# Reshaping an antibody Fv against a bacterial glutaredoxin

The starting design is an antibody Fv set against a bacterial glutaredoxin. Structures and outcomes are all computed, and no experiment supports the predicted binding.

Target: MINNNSAIIVYSTSWCGPCASAKRLLKEKGFSFDEVDIEENGMTREDLYEKTGGRTVPQIVVDGKTIGGYNNLLELESDGMLIV

Starting design: VH: DVQLQESGPSLVKPSQTLSLTCSVTGDPSPYRVRSWIRKFPGNRLEYMGFVFNEEFLGYNPSLKSRISITRDTSKNQYYLDLNSVTTEDTATYYCANRNLVYWGQGTLVTVSA VL: DIVLTQSPATLSVTPGNSVSLSCRASQSVRKYLHWYQQKSHESPRLLIKYASTLESGIPSRFSGSGSGTDFTLSINSVETEDFGMYFCQQGITNILTFGGGTKLEIK

Backbone model:
């Protein structure tokens, strides 16, 4: 269950279509989230992997648990796990 | 079209572990949230729990000490283990996706000495 | 723990008449309330999602209404194929819960 009390972090870059799509879905559903631009923060793909278990953006982390990228967020939404 | 199929024993003795498999076909997503539900005699439905991945899962508190739900995405299967069964665990067991649109046909499991 | 109370437990109806089935939640489930039909020896079938949205392939004689704690499933002009069990289910918590069901039977 992902709700308004969930702590959501989106790891992203500025030139990332799926990142924009993930953020749009979260905003449209009414979720608040923190965004970490990995390029602005000097994070390598290995740094991202150590934090999230994935080497690509976006990586979406909810209450410290990685759910994955945009396609994973879409599946959770279709499965009714996103509650506002 | 997504299809789910339960398999496993139809008869289990008290104190044993009930183990069921759900085989999924026609679903291209490895990350679909998977659920187990059971229907008792008398038409009461109980949601047993779900699994998304190793960090994101949940169990009905009434079953929490006895239940385990796991998955093998390479086989498109997920599993129910219910420990220490009693006759009160006799039910029809269903696998389903989380939004409960797609259900298996159900399998009757009788717990009897 | 969110308890869903369905009433009546049994509803007898002559085909062609209309009926309403009630589901009441112990606390608000907002619009996250869904309705299912289950006939003998079949798996549950989703009818209505999010209180009022008709699932694809379900006849338009089925409709749902309500939000928060009080919900209604309506069947206009009941057909013989509609007899069976009806369940409501809340989707707002990690562990879903179901109502006790309403048996719709021929009068």
């Amino acid at each position: 269950m992902i709700n308004n009390n969930s702590a959501i972090i989106v790891y992203s870059t500025s030139w990332c279509g799926p990142c924009a799509s993930a953020k749009r879905l979260l905003k449209e559903k009414g979720f608040s989230f923190d965004e970490v631009d990995i390029e602005e923060n000097g994070m390598t793909r290995e740094d991202l992997y150590e934090k999230t278990g994935g080497r690509t953006v976006p990586q979406i982390v909810v209450d410290g648990k990685t759910i994955g990228g945009y396609n994973n967020l879409l599946e959770l939404e279709s499965d009714g796990m996103l509650i506002v | 079209d997504v299809q789910l199929q339960e398999s496993g024993p139809s008869l289990v003795k008290p104190s044993q572990t009930l183990s069921l498999t759900c085989s999924v076909t026609g679903d291209p997503s490895p990350y679909r949230v998977r659920s187990w539900i059971r229907k008792f005699p008398g038409n009461r439905l109980e949601y047993m729990g779900f699994v998304f991945n190793e960090e994101f899962l949940g169990y009905n508190p009434s079953l929490k000490s006895r239940i385990s739900i796991t998955r093998d995405t390479s086989k498109n299967q997920y599993y129910l283990d219910l420990n220490s069964v009693t006759t009160e665990d006799t039910a029809t067991y269903y696998c389903a996706n989380r939004n409960l649109v797609y259900w298996g046909q159900g399998t009757l499991v009788t717990v009897s000495a | 723990d969110i308890v869903l109370t369905q009433s009546p437990a049994t509803l007898s109806v002559t085909p062609g008449n209309s009926v309403s089935l009630s589901c009441r939640a112990s606390q608000s489930v907002r619009k996250y309330l869904h309705w299912y039909q289950q006939k003998s020896h079949e798996s549950p079938r989703l009818l209505i999602k999010y209180a009022s949205t008709l699932e694809s392939g379900i006849p338009s004689r089925f409709s749902g209404s309500g939000s928060g704690t009080d919900f209604t499933l309506s069947i206009n002009s009941v057909e013989t194929e509609d007899f069976g069990m009806y369940f409501c289910q809340q989707g707002i918590t990690n562990i879903l819960t179901f109502g006790g069901g309403t048996k719709l039977e021929i009068k």

HC and LC mark the antibody's heavy and light chains, each numbered sequentially, and residues without a prefix belong to the target.

HC S29, Y31, R32 and V33 in CDR-H1 lie along the target helix carrying N72, E75, S78 and D79. In CDR-H2, HC F50, F52 and F56 cover a hydrophobic patch made of I2, I67, L76 and M81, while HC E55 meets K65 on a strand. HC R98 and N99 in CDR-H3 sit by D79. The light chain holds the termini, with LC N94 at M1, LC Y32 at I83 and LC R30 at V84.

## 1. LC Y32D

This mutant ranks worse than the starting design. LC Y32 in CDR-L1 rests against I83, and with aspartate there the complex cannot be modelled reliably. A short, charged side chain is probably a poor substitute for a ring beside isoleucine. The tyrosine stays.

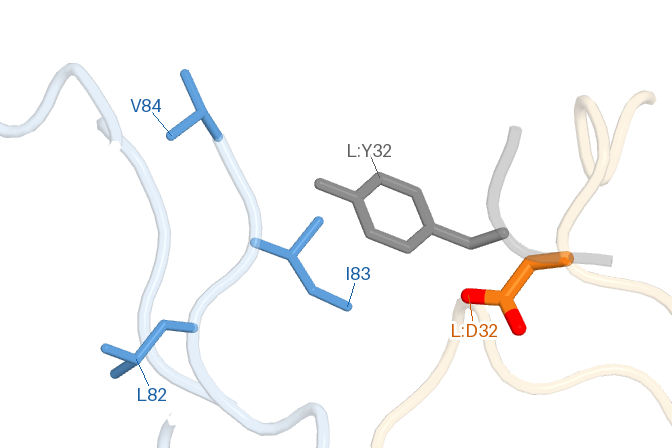
LC Y32D beside L82, I83 and V84, with the old side chain gray, the new one orange and target residues blue. Each close-up shows one of several predicted models, with close polar atoms joined by dashes; the text follows the consensus of the predictions, so the two can differ.

## 2. HC R32F

Predicted binding is improved. HC R32 forms a salt bridge with D79 and a hydrogen bond to S78, whereas phenylalanine lies against E75 and makes a backbone hydrogen bond to D79. HC F56 also gains contact with I67, and HC S29 leaves E75. Covering the helix surface may be worth more here than an exposed charge pair. This becomes the working design.

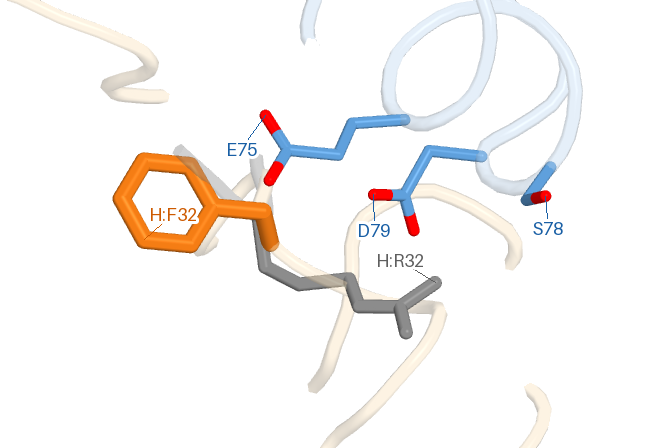
HC R32F near E75, S78 and D79.

## 3. HC Y31N and HC F32R

The pair ranks worse than the working design. HC Y31, now lying over S78 and D79, gives way to an asparagine that only grazes N72 and E75. Arginine recovers its bonds to S78 and D79, and HC S29 returns to E75. Losing both rings may leave the helix poorly covered, though their separate effects are unknown. Neither substitution is kept.

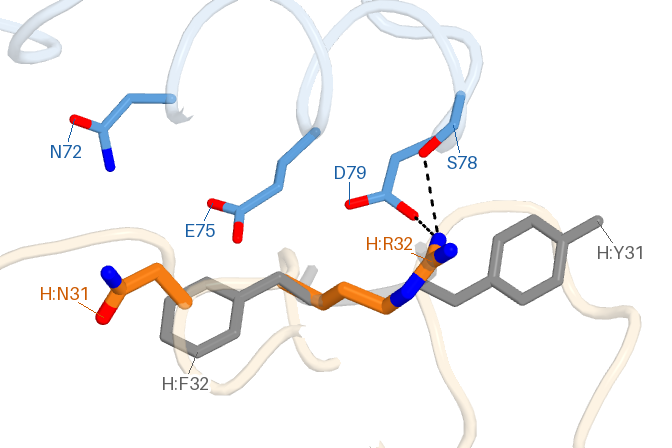
HC Y31N and HC F32R with N72, E75, S78 and D79.

## 4. HC F52G, HC F56W and LC G91Q

This mutant ranks far worse. HC F52 covers I67, N72 and L76, HC F56 covers I67, L76 and M81, and LC G91 in CDR-L3 just brushes M1 and I83. No dependable placement emerges for the mutant. Glycine removes a ring from the patch, while tryptophan and glutamine add bulk, and any of these could be responsible. All are discarded.

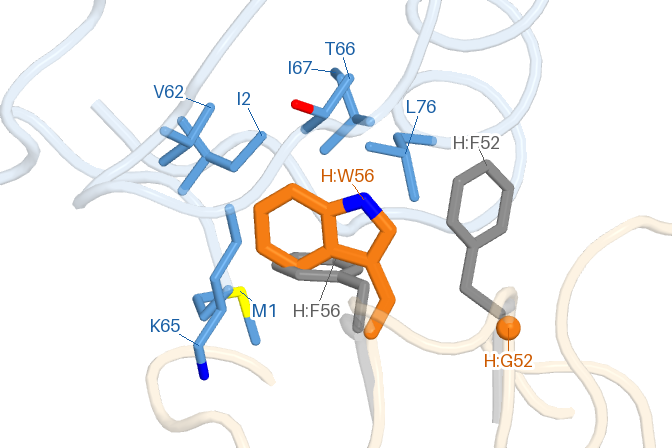
HC F52G and HC F56W overlaid on the earlier pose, near residues including I2, K65, I67 and L76.

## 5. HC Y31D

Predicted binding is sharply reduced. The tyrosine's contact with S78 and D79 gives way to a complex too uncertain to interpret. Trading a ring for a negative charge beside an acidic helix is a plausible cause, at least with this set of neighbouring residues. The working design keeps HC Y31.

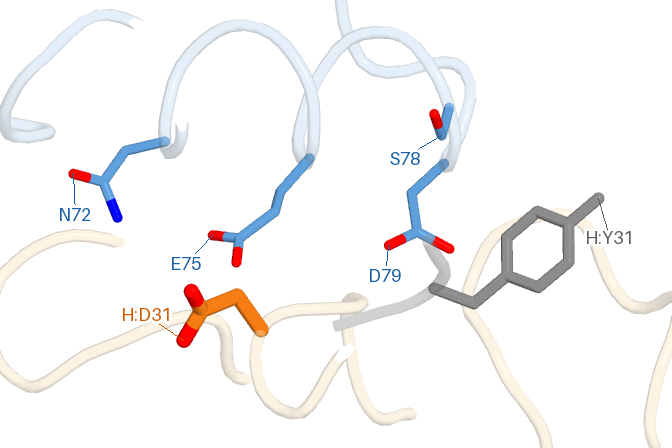
HC Y31D overlaid on the earlier pose, beside N72, E75, S78 and D79.

## 6. HC V33K, HC F50D and HC E55S

Together these rank far worse, and the Fv has no trustworthy position on the target. In the working design, HC V33 touches D79 and bonds to it through the backbone, HC F50 lies on M81, and HC E55 hydrogen-bonds to the T66 backbone. Placing charges at two nonpolar contact sites may be costly, but no substitution is isolated. None is retained.

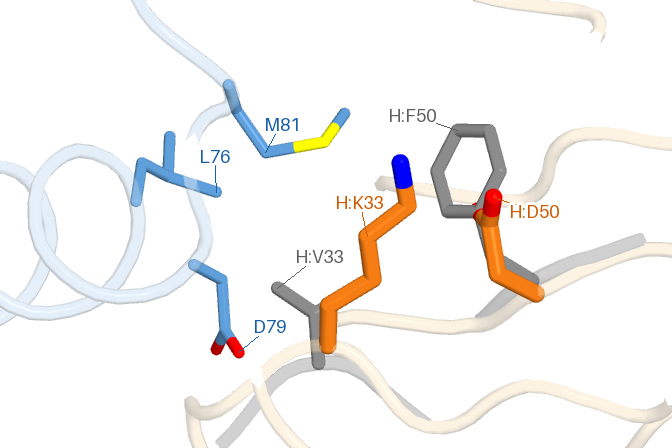
HC V33K and HC F50D overlaid on the earlier pose, with L76, D79 and M81.

## 7. HC F32R and HC N99R

The mutant ranks better. HC R32 only skims E75 and D79, without the phenylalanine's contacts or its own earlier salt bridge. HC R99 keeps the asparagine's hydrogen bond to the S78 backbone and its contact with D79. These contacts do not explain the gain, although extra positive charge may suit the acidic helix end. Both substitutions enter the working design.

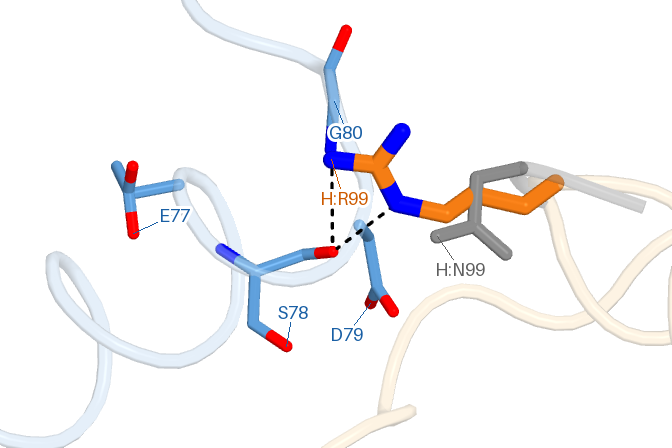
HC N99R beside E77, S78, D79 and G80.

## 8. HC F56Y

Predicted binding is improved by this single change. Tyrosine keeps the phenylalanine's contacts with I67, L76 and M81, trades I2 for K65, and adds a hydrogen bond to the M1 backbone. Nearby, HC F52 reaches E75 and HC E55 gains a hydrogen bond to T66. The hydroxyl probably supplies a polar anchor while the ring still covers the patch. HC Y56 is carried forward.

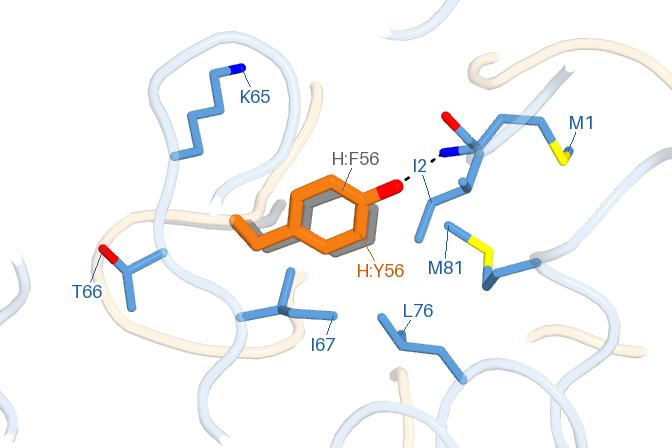
HC F56Y among M1, I2, K65, T66, I67, L76 and M81.

## 9. HC F50W and LC N94L

This combination ranks far worse. Tryptophan still touches M81, and leucine still touches M1 but lacks the asparagine's hydrogen bond to that backbone. HC Y56 loses its own bond to M1 and its contact with M81, and HC F52 leaves E75. The larger ring may crowd its aromatic neighbours, though this mutant cannot separate the two changes. Both are dropped.

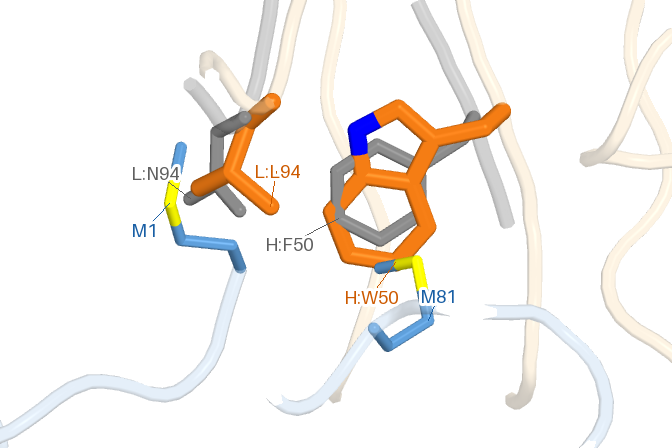
HC F50W and LC N94L with M1 and M81.

## 10. HC Y31D, HC R32F and HC E55N

These substitutions rank better and become part of the working design. HC F32 lies against E75 and D79, which arginine hardly engaged, and restores the backbone bond to D79. HC D31 gives up the tyrosine's contact with E75 and sits near the like charge of D79. HC N55 loses the glutamate's bonds to T66 and only grazes the strand, while HC L57 gains a backbone bond to K65. Hydrogen bonds from HC S29 to E75 and HC N53 to T66 disappear, as does HC R98's contact with D79.

HC Y31D fares badly in mutant 5, also beside HC F32, so its effect seems to depend on context. HC N55, Y56 and R99 now differ, and the added positive charge might offset the aspartate.

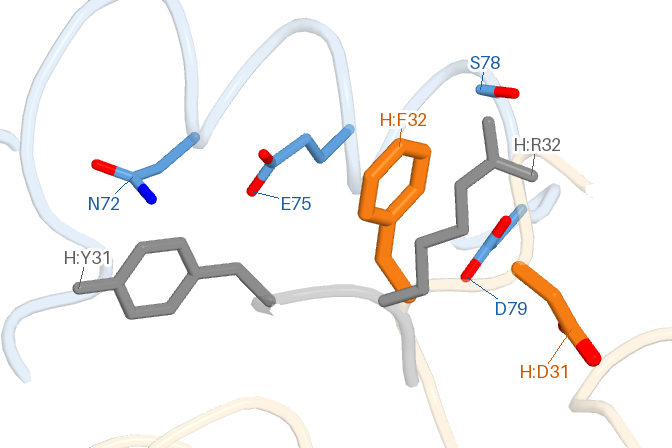
HC Y31D and HC R32F near N72, E75, S78 and D79.

## 11. HC N53D and HC R98K

Predicted binding is greatly reduced, and the complex no longer has a reliable arrangement. In the working design, HC N53 hydrogen-bonds to the I67 backbone and HC R98 lies against M81. Both changes look conservative, but aspartate has no side-chain hydrogen-bond donor and lysine lacks arginine's flat guanidinium group. Either could matter, and neither is kept.

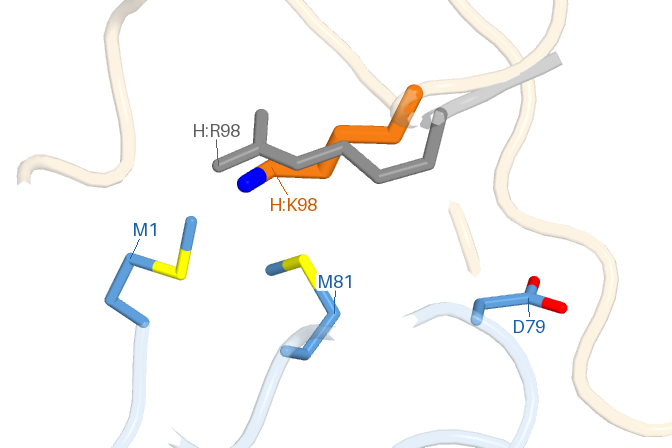
HC R98K overlaid on the earlier pose, with M1, D79 and M81.

## 12. HC P30T and LC N94S

This pair ranks better. HC P30 only brushes S78 and D79, and threonine makes no lasting target contact. Serine preserves the asparagine's hydrogen bond to the M1 backbone while resting less on that residue. No new contact accounts for the gain, though removing proline might let CDR-H1 settle differently. The working design takes both.

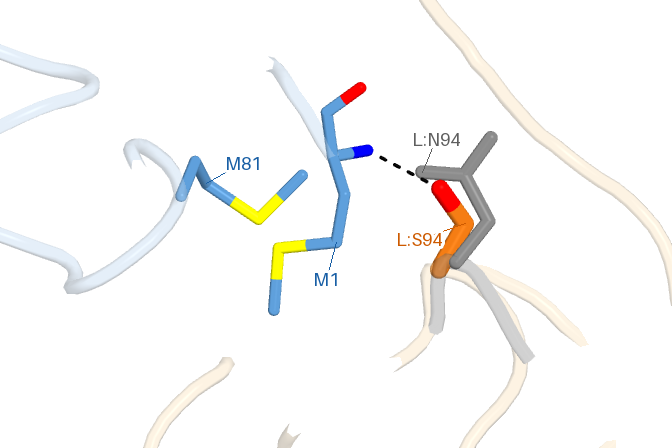
LC N94S near M1 and M81.

## 13. HC D31N

Predicted binding is essentially unchanged. Asparagine removes the like charge beside D79 but scarcely touches it, and HC S29 gains a backbone hydrogen bond to S78. Any repulsion from the aspartate therefore seems to cost little in this setting. HC D31 remains.

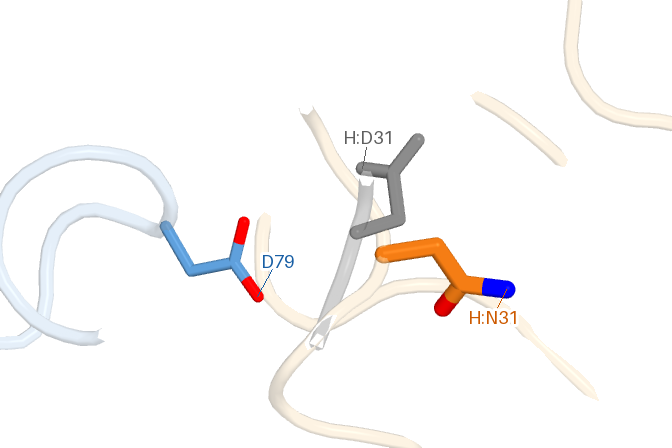
HC D31N beside D79.

## 14. HC F52H

The mutant ranks far worse. Phenylalanine spans I67, N72, E75 and L76, whereas histidine stays on E75 and L76, adds a hydrogen bond to E75, and loses I67 and N72. The new bond apparently cannot repay the loss of a larger, nonpolar ring bridging strand and helix. HC F52 stays.

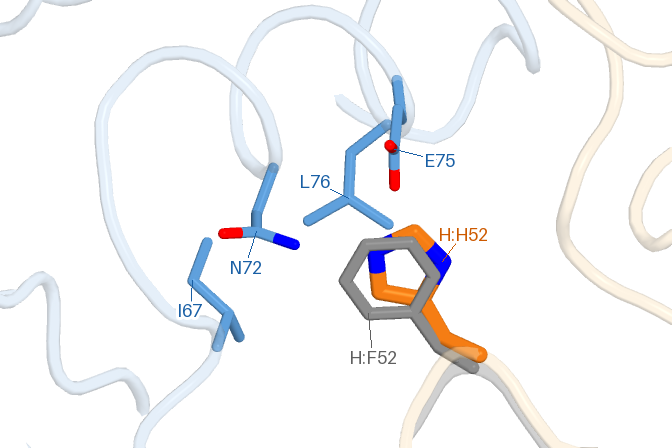
HC F52H with I67, N72, E75 and L76.

## 15. LC S94L

This substitution ranks about the same and is not adopted. Leucine exchanges serine's hydrogen bond to the M1 backbone for nonpolar contact with M1. HC Y56 loses its M1 bond but reaches I2, and HC R98 gains contact with M1. These trades appear to balance. That tolerance points toward HC F50W as the larger problem in mutant 9, although the backgrounds differ.

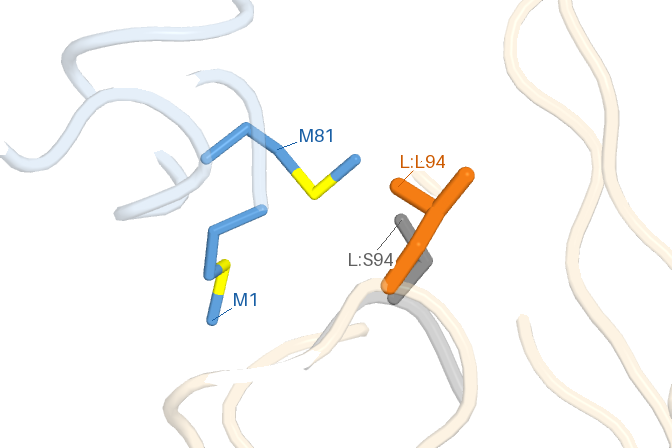
LC S94L near M1 and M81.

## What the target wants

The best design overall is mutant 12, which ranks far better than the start and has a confidently predicted interface. It carries HC P30T, Y31D, R32F, E55N, F56Y and N99R, plus LC N94S.

Final design: VH: DVQLQESGPSLVKPSQTLSLTCSVTGDPSTDFVRSWIRKFPGNRLEYMGFVFNENYLGYNPSLKSRISITRDTSKNQYYLDLNSVTTEDTATYYCANRRLVYWGQGTLVTVSA VL: DIVLTQSPATLSVTPGNSVSLSCRASQSVRKYLHWYQQKSHESPRLLIKYASTLESGIPSRFSGSGSGTDFTLSINSVETEDFGMYFCQQGITSILTFGGGTKLEIK

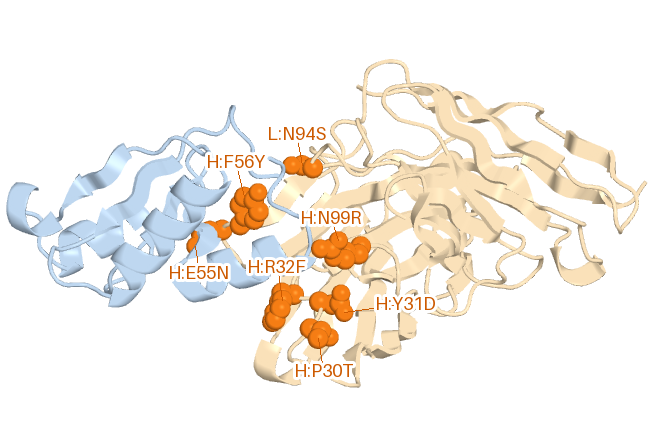
The whole final complex, with the target pale blue, the binder pale orange and side chains that differ from the start as orange spheres.

The predictions favor aromatic cover over I67, L76 and M81, with phenylalanine at HC 52 and a tyrosine at HC 56 that also reaches the M1 backbone. HC F50 on M81 and LC Y32 on I83 extend that cover. Along the acidic helix, they favor HC F32, HC V33 and arginines at HC 98 and 99, though only HC 32 is tested alone, and arginine there also appears in an improved mutant. HC N53, HC L57 and LC R30 supply hydrogen bonds around the edge. LC 94 accepts serine or leucine, and HC 31 accepts aspartate or asparagine in the final setting.

The clearest changes to avoid are histidine at HC 52, aspartate at LC 32, and aspartate at HC 31 without the later supporting context. Tryptophan at HC 50 or 56, charges at HC 33 or 50, HC F52G, HC N53D and HC R98K are also suspect, but each fares poorly only in combination with other substitutions.